# Fitting a helical minibinder to an EfeO-type cupredoxin-like domain

A surface made of strands and loops poses a mixed chemical problem. Nonpolar groups sit beside charged side chains and exposed backbone, and any polar atom that a binder covers gives up its hydrogen bonds to water. Here that surface belonged to an EfeO-type cupredoxin-like domain-containing protein from Alphaproteobacteria, and the binder was a 91-residue minibinder. All structures and binding effects described here, however plausible, were computed rather than measured.

Target sequence: MTRRATMCSFPRLRASMLALSLSSALTIAADAAEVTYALTIANGRVPDNMRLIRVKQNDVVKLEWRTDKPLTVHLHGYDIEQELQPGTVTEMTFTARATGRFTVEPHIGRTPSGGHAHGDVLVTIEVYP

Starting binder: MKERLRAFFRRALEKMREFEGEVPDDLRDNLEFFLELAEEEPGFSLERVRASLEIMRDMMEELIREPEIEAGLREVLREKWEELREFLEER

Predicted structure:
Amino acid sequence: MTRRATMCSFPRLRASMLALSLSSALTIAADAAEVTYALTIANGRVPDNMRLIRVKQNDVVKLEWRTDKPLTVHLHGYDIEQELQPGTVTEMTFTARATGRFTVEPHIGRTPSGGHAHGDVLVTIEVYP
Amino acid sequence: MKERLRAFFRRALEKMREFEGEVPDDLRDNLEFFLELAEEEPGFSLERVRASLEIMRDMMEELIREPEIEAGLREVLREKWEELREFLEER
Repeated sequence: MTRRATMCSFPRLRASMLALSLSSALTIAADAAEVTYALTIANGRVPDNMRLIRVKQNDVVKLEWRTDKPLTVHLHGYDIEQELQPGTVTEMTFTARATGRFTVEPHIGRTPSGGHAHGDVLVTIEVYP
Repeated sequence: MKERLRAFFRRALEKMREFEGEVPDDLRDNLEFFLELAEEEPGFSLERVRASLEIMRDMMEELIREPEIEAGLREVLREKWEELREFLEER
């Protein structure tokens, strides 16, 4: 087995990250940015091009929700639930202090143990240092 | 400390692989995400991920309390929960 056949699984993510780190040395801005995402839920889904959201640690993230039917959504990790109503833009705001990958899922009920049942993922939020 | 955290994420993923299908996707995805960050980011530190470790600890606490969880997985979660608690107490 040659090293060429097995090198595919590791370098892609590394190369992308290294390219960006050199250009930010002289640009000093406030650590926290405010970023806003308009999210529309129709038939239990968010459009594919809006399903992955990447933010920096300590960004103030505003999710502006619209829905076609009443729905409760739950942001995992930060543990935020928000009731959504048709005809209203509902804001979910948090400061992304924790790095990680967090999903927003529709709340479809509670388990007998007091936990919550999960529906299909609406969006994924990745928080980078 | 960074080497200890990296080993923790790696070992947690190895242990959790034995319980395929029973580990929640968000817990597995975050362990993978943090292992990747710890390996690729030179500035990775406990200070920068402390809030994230607290969330992971809380996720493990919820899972440990579920009555239907497989007993072997519960034991792994308790072990890893204790390790996380120790990391969080050091700083």

The starting binder had no reliably predicted position on the target. Each round tested a mutation in the incumbent, the best design up to that point.

## Round 1: Asn30Gln

Asn30Gln likely left complex formation unaffected. The longer amide, on binder helix 2, formed a hydrogen bond to the backbone of target Arg101. This contact brought no overall advantage, and Asn30 stayed.

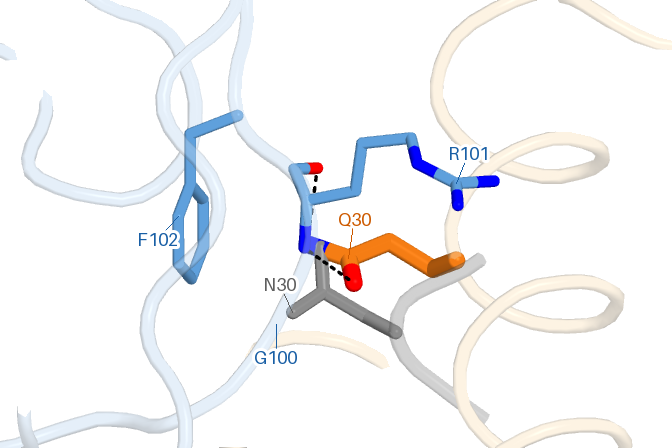
Asn30Gln, with the old side chain gray, the new one orange, and target Gly100, Arg101 and Phe102 blue. Only one of the repeated predictions is pictured each time, with dashes for its possible hydrogen bonds; the text goes by what most predictions agree on, which may be fewer bonds.

## Round 2: Arg48Gln

Introduced into the incumbent, Arg48Gln produced a predicted gain in binding. Where the parent had lacked a settled pose, Gln48 on helix 3 lay against target Pro129 and hydrogen-bonded through its own backbone to target Gln57. A shorter, neutral side chain may have been easier to accommodate there. The mutation was carried forward.

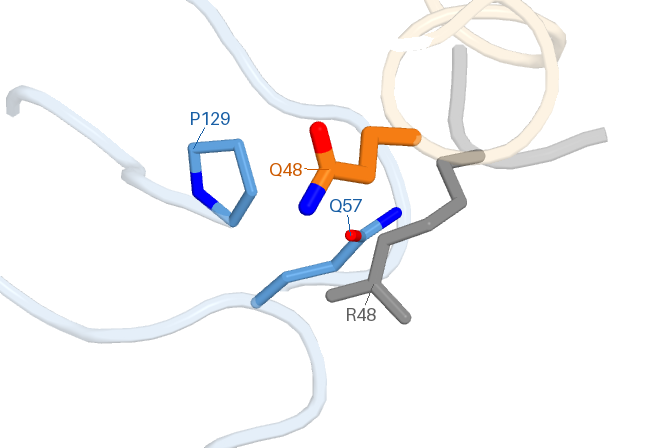
Arg48Gln with target Gln57 and Pro129.

## Round 3: Asp29Tyr

The computed verdict on Asp29Tyr was that it destabilized binding. Asp29, on helix 2, had only grazed target Arg101, but with tyrosine the binder no longer docked convincingly. Lost charge attraction or added bulk could have been responsible. Asp29 was retained.

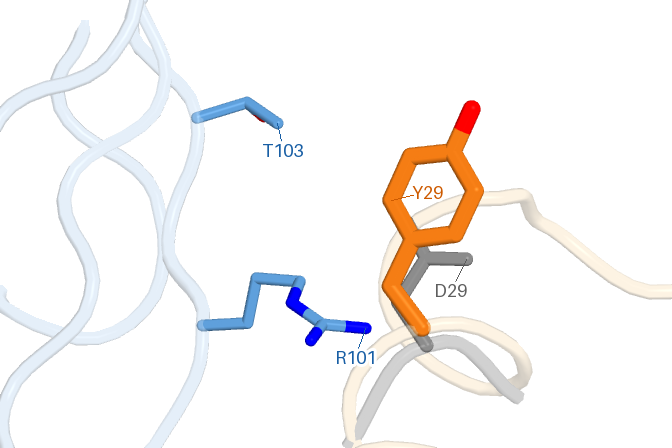
Asp29Tyr with target Arg101 and Thr103.

## Round 4: Ser52Ala

The modeled complex suggested that Ser52Ala tightened binding greatly. Ser52, on helix 3, had hydrogen-bonded to target Thr99, including its backbone, whereas alanine merely brushed that residue and the binder shifted. The hydroxyl may have held a less favorable arrangement, and alanine also suits a helix better than serine. This variant became the incumbent.

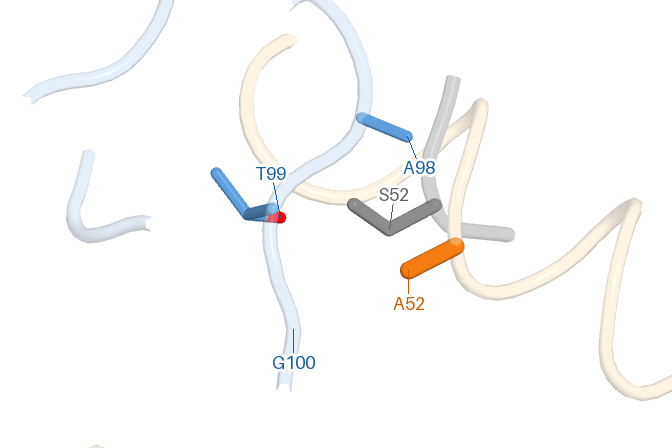
Ser52Ala with target Ala98, Thr99 and Gly100.

## Round 5: Ala51Pro

The predicted outcome of Ala51Pro for target engagement was a large loss. Ala51 had rested on target Ala98, and proline reached Arg97 as well. However, the pose moved and binder Gln48 lost a backbone hydrogen bond to target Thr99. Proline lacks an amide hydrogen and probably distorted helix 3, so alanine stayed.

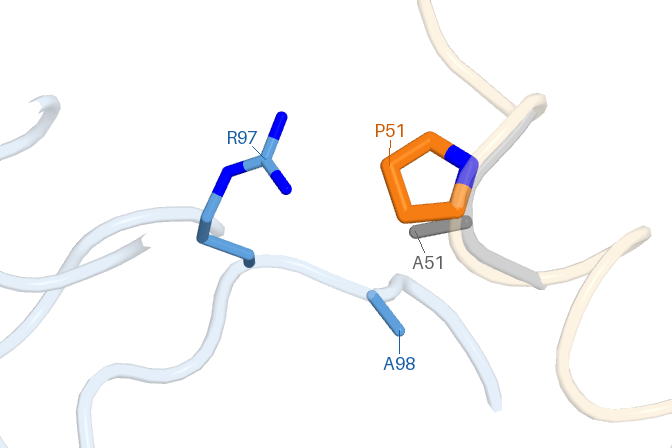
Ala51Pro with target Arg97 and Ala98, the old binder superimposed on the new pose.

## Round 6: Phe33Pro

Phe33Pro likely disfavored complex formation strongly. From helix 2, the phenyl ring had covered target Gly100, Arg101, Glu126 and Tyr128, and the proline variant had no dependable pose. Because proline both removed the aromatic ring and could disrupt the helix, this rejected mutation could not separate those effects.

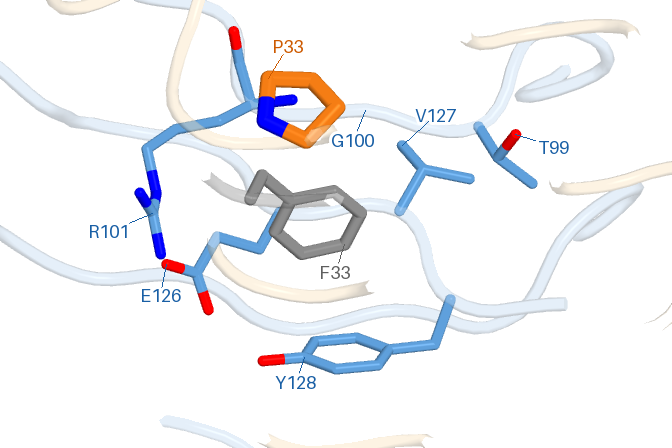
Phe33Pro superimposed on the earlier pose, with target Thr99 to Arg101 and Glu126 to Tyr128.

## Round 7: Phe33Gln

In the same incumbent, Phe33Gln produced a large predicted loss in binding. The ring's packing across the target strands again gave way to uncertain docking. Glutamine is comfortable in helices, which pointed to the missing aromatic surface as the cause. Phe33 was kept.

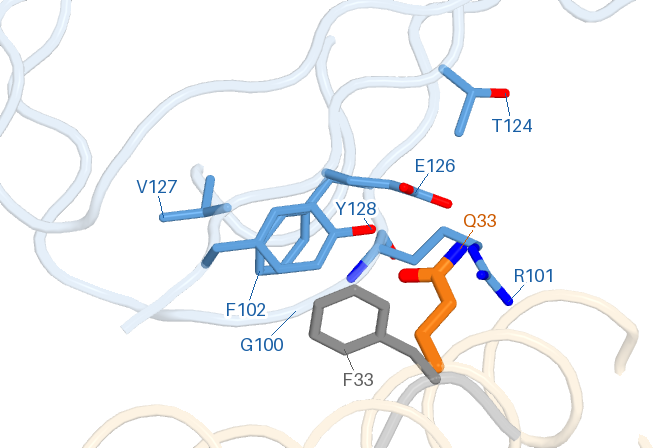
Phe33Gln superimposed on the earlier pose, with target residues including Gly100, Arg101, Glu126 and Tyr128.

## Round 8: Leu37Ala

Leu37Ala was computed to be strongly destabilizing for binding. Leucine, one turn along helix 2 from Phe33, had packed against target Tyr128 and Pro129. Alanine made no lasting contact, and binder Asp26 also lost touch with target His76. A methyl group was apparently too short to span the gap, and Leu37 remained.

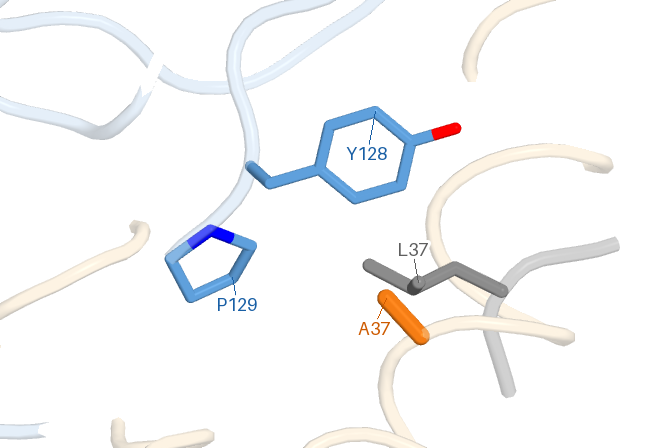
Leu37Ala with target Tyr128 and Pro129.

## Round 9: Glu41Ser

Modeling suggested that Glu41Ser loosened binding considerably. Neither side chain at this binder loop position touched the target consistently, so the contacts did not explain the result. The mutation was dropped.

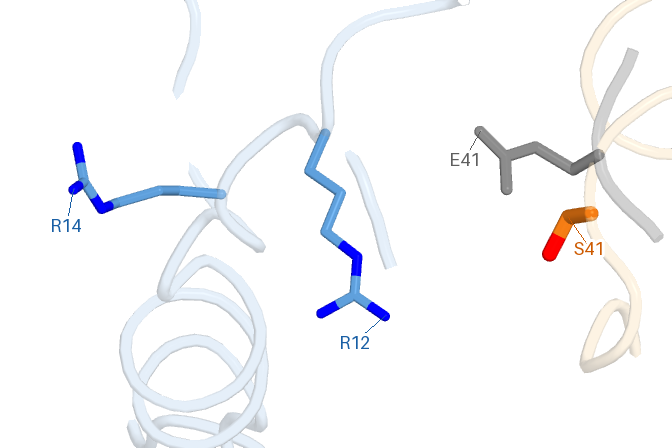
Glu41Ser with target Arg12 and Arg14.

## Round 10: Glu41Thr

For Glu41Thr, the expected effect on target engagement was a loss, though a smaller one than with serine. Threonine, like glutamate, had no persistent target partner, leaving the cause unclear. Glu41 stayed.

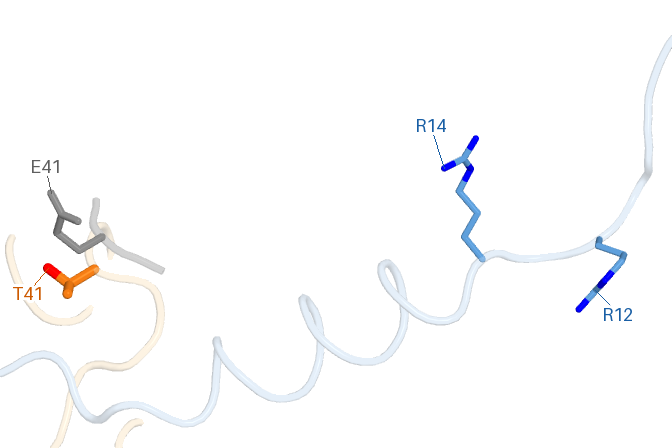
Glu41Thr with target Arg12 and Arg14.

## Round 11: Gln48Asp

Gln48Asp likely disfavored complex formation. Aspartate preserved the packing on target Pro129 and the backbone hydrogen bond to Thr99, but lost the one to Gln57. Its charge and poorer helix propensity may have disturbed the local fit. Glutamine was retained.

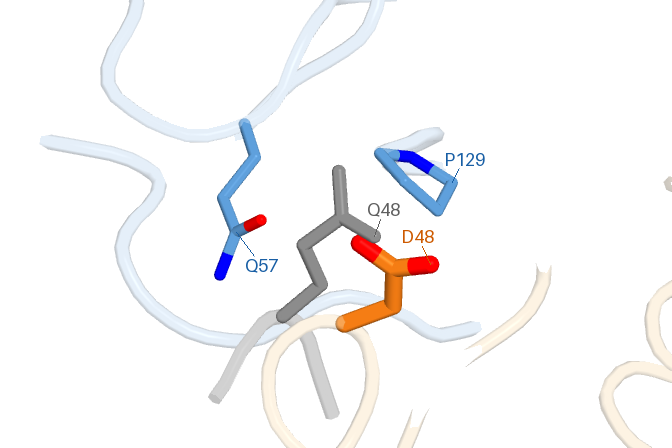
Gln48Asp with target Gln57 and Pro129, the old binder superimposed on the new pose.

## Round 12: Ile55Gln

Placed in the incumbent, Ile55Gln caused a steep drop in predicted binding. Both side chains, on helix 3, only skimmed target Gly77, Ala98 and Phe102. Elsewhere, binder Asn30 came away from target Arg101, and binder Asp25 approached the like-charged target Glu105. A polar amide probably suited these nonpolar neighbors poorly, so Ile55 was kept.

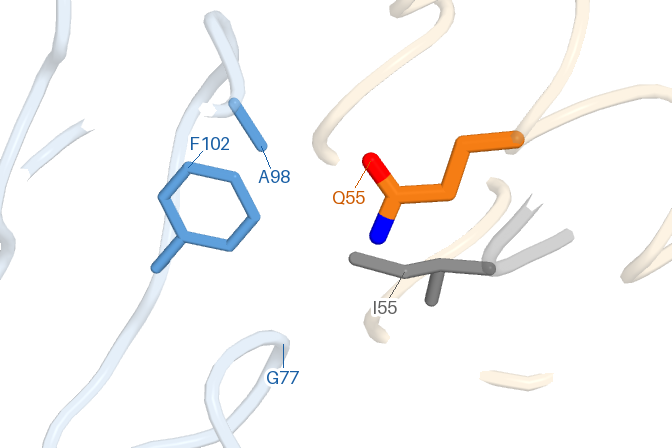
Ile55Gln with target Gly77, Ala98 and Phe102.

## Round 13: Gln48Tyr

The computed verdict on Gln48Tyr was strong destabilization of binding. Tyrosine kept the backbone hydrogen bonds to target Gln57 and Thr99 and still lay on Pro129, so the contacts offered no explanation. Gln48 stayed, having outperformed arginine, aspartate and tyrosine in the predictions.

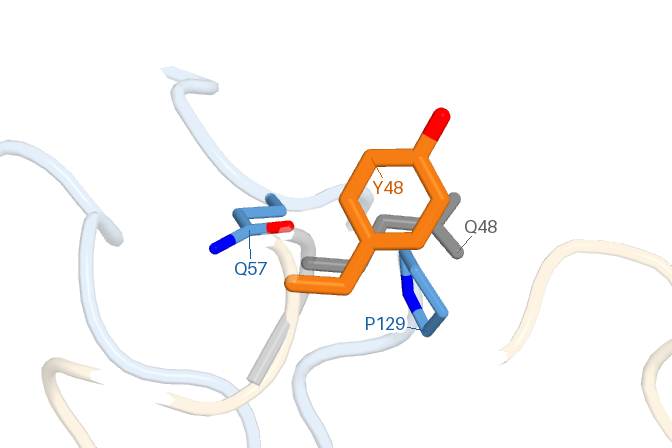
Gln48Tyr with target Gln57 and Pro129.

## Round 14: Phe33Glu

The model suggested that Phe33Glu greatly loosened binding. Glutamate might in principle have paired with target Arg101, but the ring it replaced had also lain on acidic Glu126, and no credible pose emerged. As with proline and glutamine, losing the broad nonpolar face was the simplest explanation. Phe33 remained.

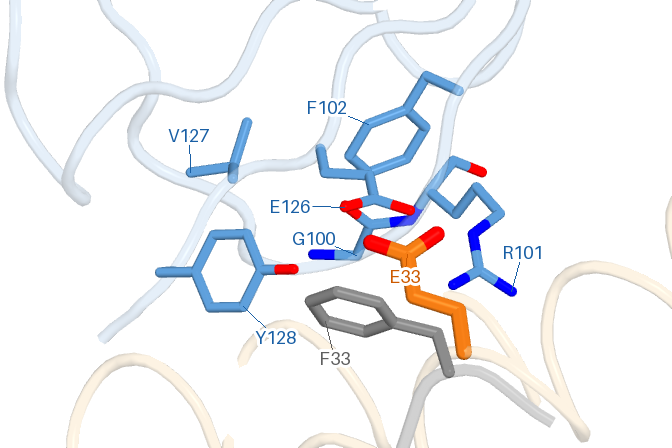
Phe33Glu superimposed on the earlier pose, with target Gly100 to Phe102 and Glu126 to Tyr128.

## Round 15: Phe34His

The predicted outcome of Phe34His for target engagement was an improvement. Phe34, on helix 2, had packed against target Thr99 and Gly100. Histidine still lay on Thr99 and added hydrogen bonding to it, including to its backbone, plausibly satisfying polar groups that a phenyl ring could only cover.

The neighbors adjusted too. Binder Phe33 gained contact with Thr99 while leaving Glu126, and binder Glu41 settled onto target Pro129. Binder Asn30 lost its packing on Arg101, and Gln48 its backbone bond to Thr99. This variant became the incumbent.

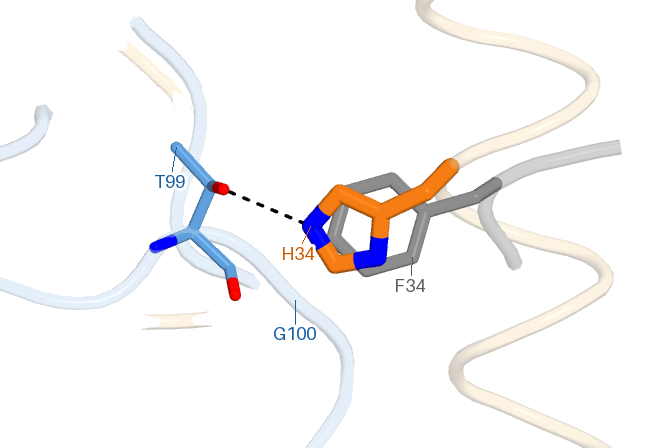
Phe34His with target Thr99 and Gly100.

## Round 16: Glu41Trp

Glu41Trp likely made little difference to complex formation. Tryptophan rested on target Pro129, as glutamate now did, and its larger surface found no additional partner. The incumbent was unchanged.

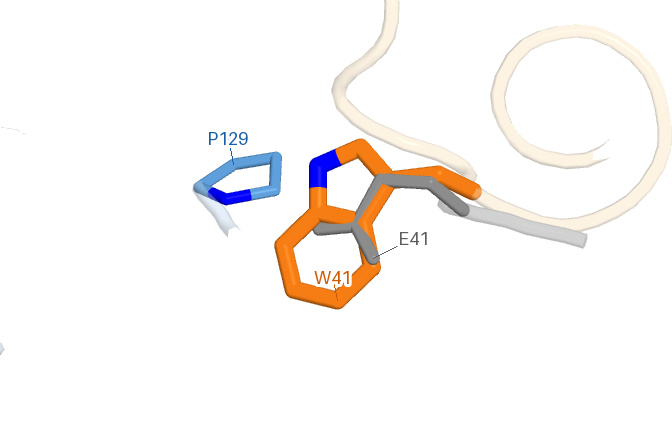
Glu41Trp with target Pro129.

## Round 17: Glu41Val

Introduced into the incumbent, Glu41Val produced no net change in predicted binding and was not kept. Valine made only glancing contact with target Pro129, while binder Phe33 regained target Glu126, perhaps in compensation. The charge at position 41 seemed dispensable with His34 present, although serine and threonine were not retested in that background.

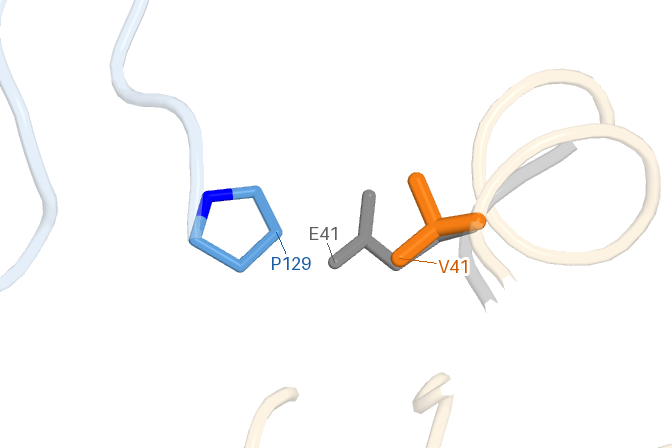
Glu41Val with target Pro129.

## Round 18: Leu37Tyr

Leu37Tyr was predicted to destabilize binding. Tyrosine packed on target Pro129 as leucine had, but binder Glu41 lost its contact there, possibly crowded out by the ring. Together with the alanine result, this suggested a preference for intermediate size, and Leu37 stayed.

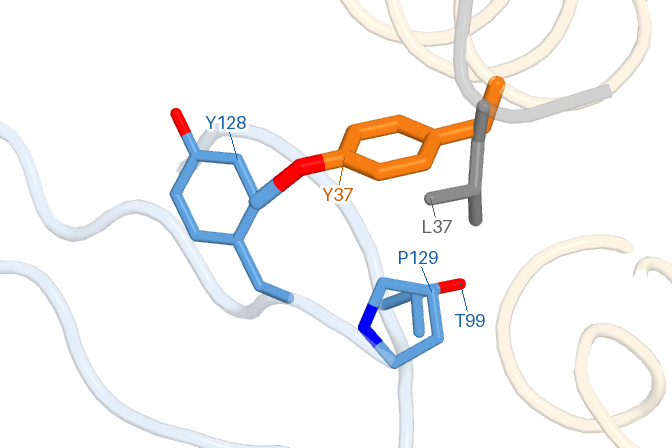
Leu37Tyr with target Thr99, Tyr128 and Pro129.

## Round 19: Ala51Glu

The modeled complex suggested that Ala51Glu did not appreciably change binding. Glutamate kept the contact with target Ala98 and extended to Arg97, without forming a salt bridge. Its tolerance supported the inference that proline had harmed the helix rather than run out of room. Ala51 was retained.

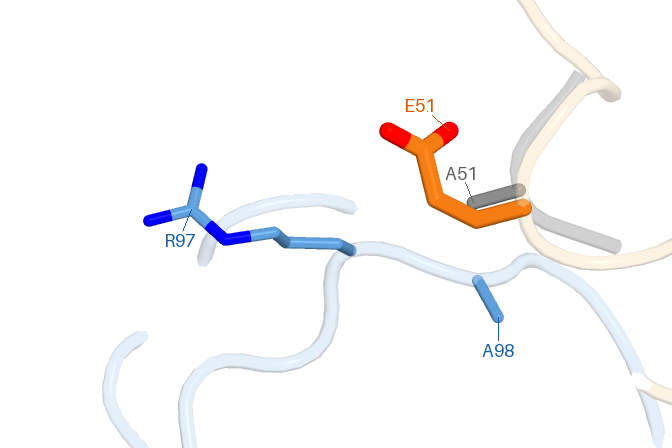
Ala51Glu with target Arg97 and Ala98.

## The resulting design

The best design overall carried Arg48Gln, Ser52Ala and Phe34His. Its predicted binding was far better than that of the starting binder, and its interface was modeled with confidence.

Final binder: MKERLRAFFRRALEKMREFEGEVPDDLRDNLEFHLELAEEEPGFSLEQVRAALEIMRDMMEELIREPEIEAGLREVLREKWEELREFLEER

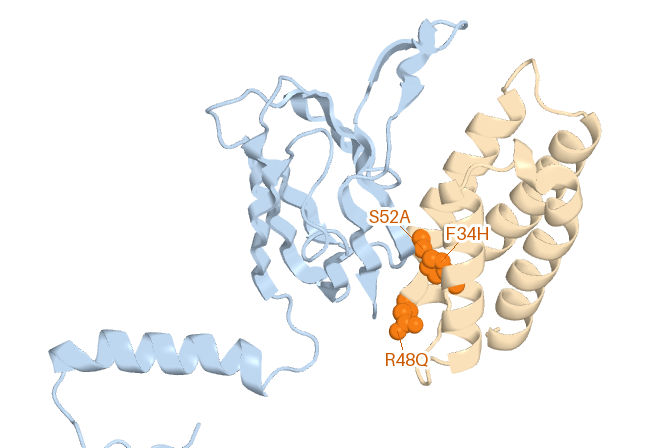
The whole final complex, with the target pale blue, the binder pale orange and the side chains that differ from the start as orange spheres.

## What this target wants from a binder

The predictions favored an interface built from helices 2 and 3. On helix 2, they called for an aromatic ring at position 33, over target Thr99, Gly100 and Tyr128, and a medium-sized aliphatic residue at 37, against Pro129. At 34, histidine's ability to hydrogen-bond to Thr99 was preferred to purely nonpolar packing. Binder Asp26 and Asn30 supplied further hydrogen bonds, to target His76 and the Arg101 backbone respectively, though Asp26 was never varied.

On helix 3, the predictions favored neutral glutamine at 48 beside target Gln57 and Pro129, alanine over serine at 52, and nonpolar isoleucine at 55 against Gly77 and Phe102. Position 51, on target Ala98, accepted alanine or glutamate, while loop position 41 accepted glutamate, tryptophan or valine once His34 was present.

The predictions argued against proline at 33 or 51, polar replacements at 33 or 55, tyrosine at 29, 37 or 48, alanine at 37, and arginine or aspartate at 48. Serine and threonine at 41 also fared poorly where tested. Around Thr99, removing hydrogen bonds at one position and adding them at another both improved predicted binding, suggesting that their placement mattered more than their number.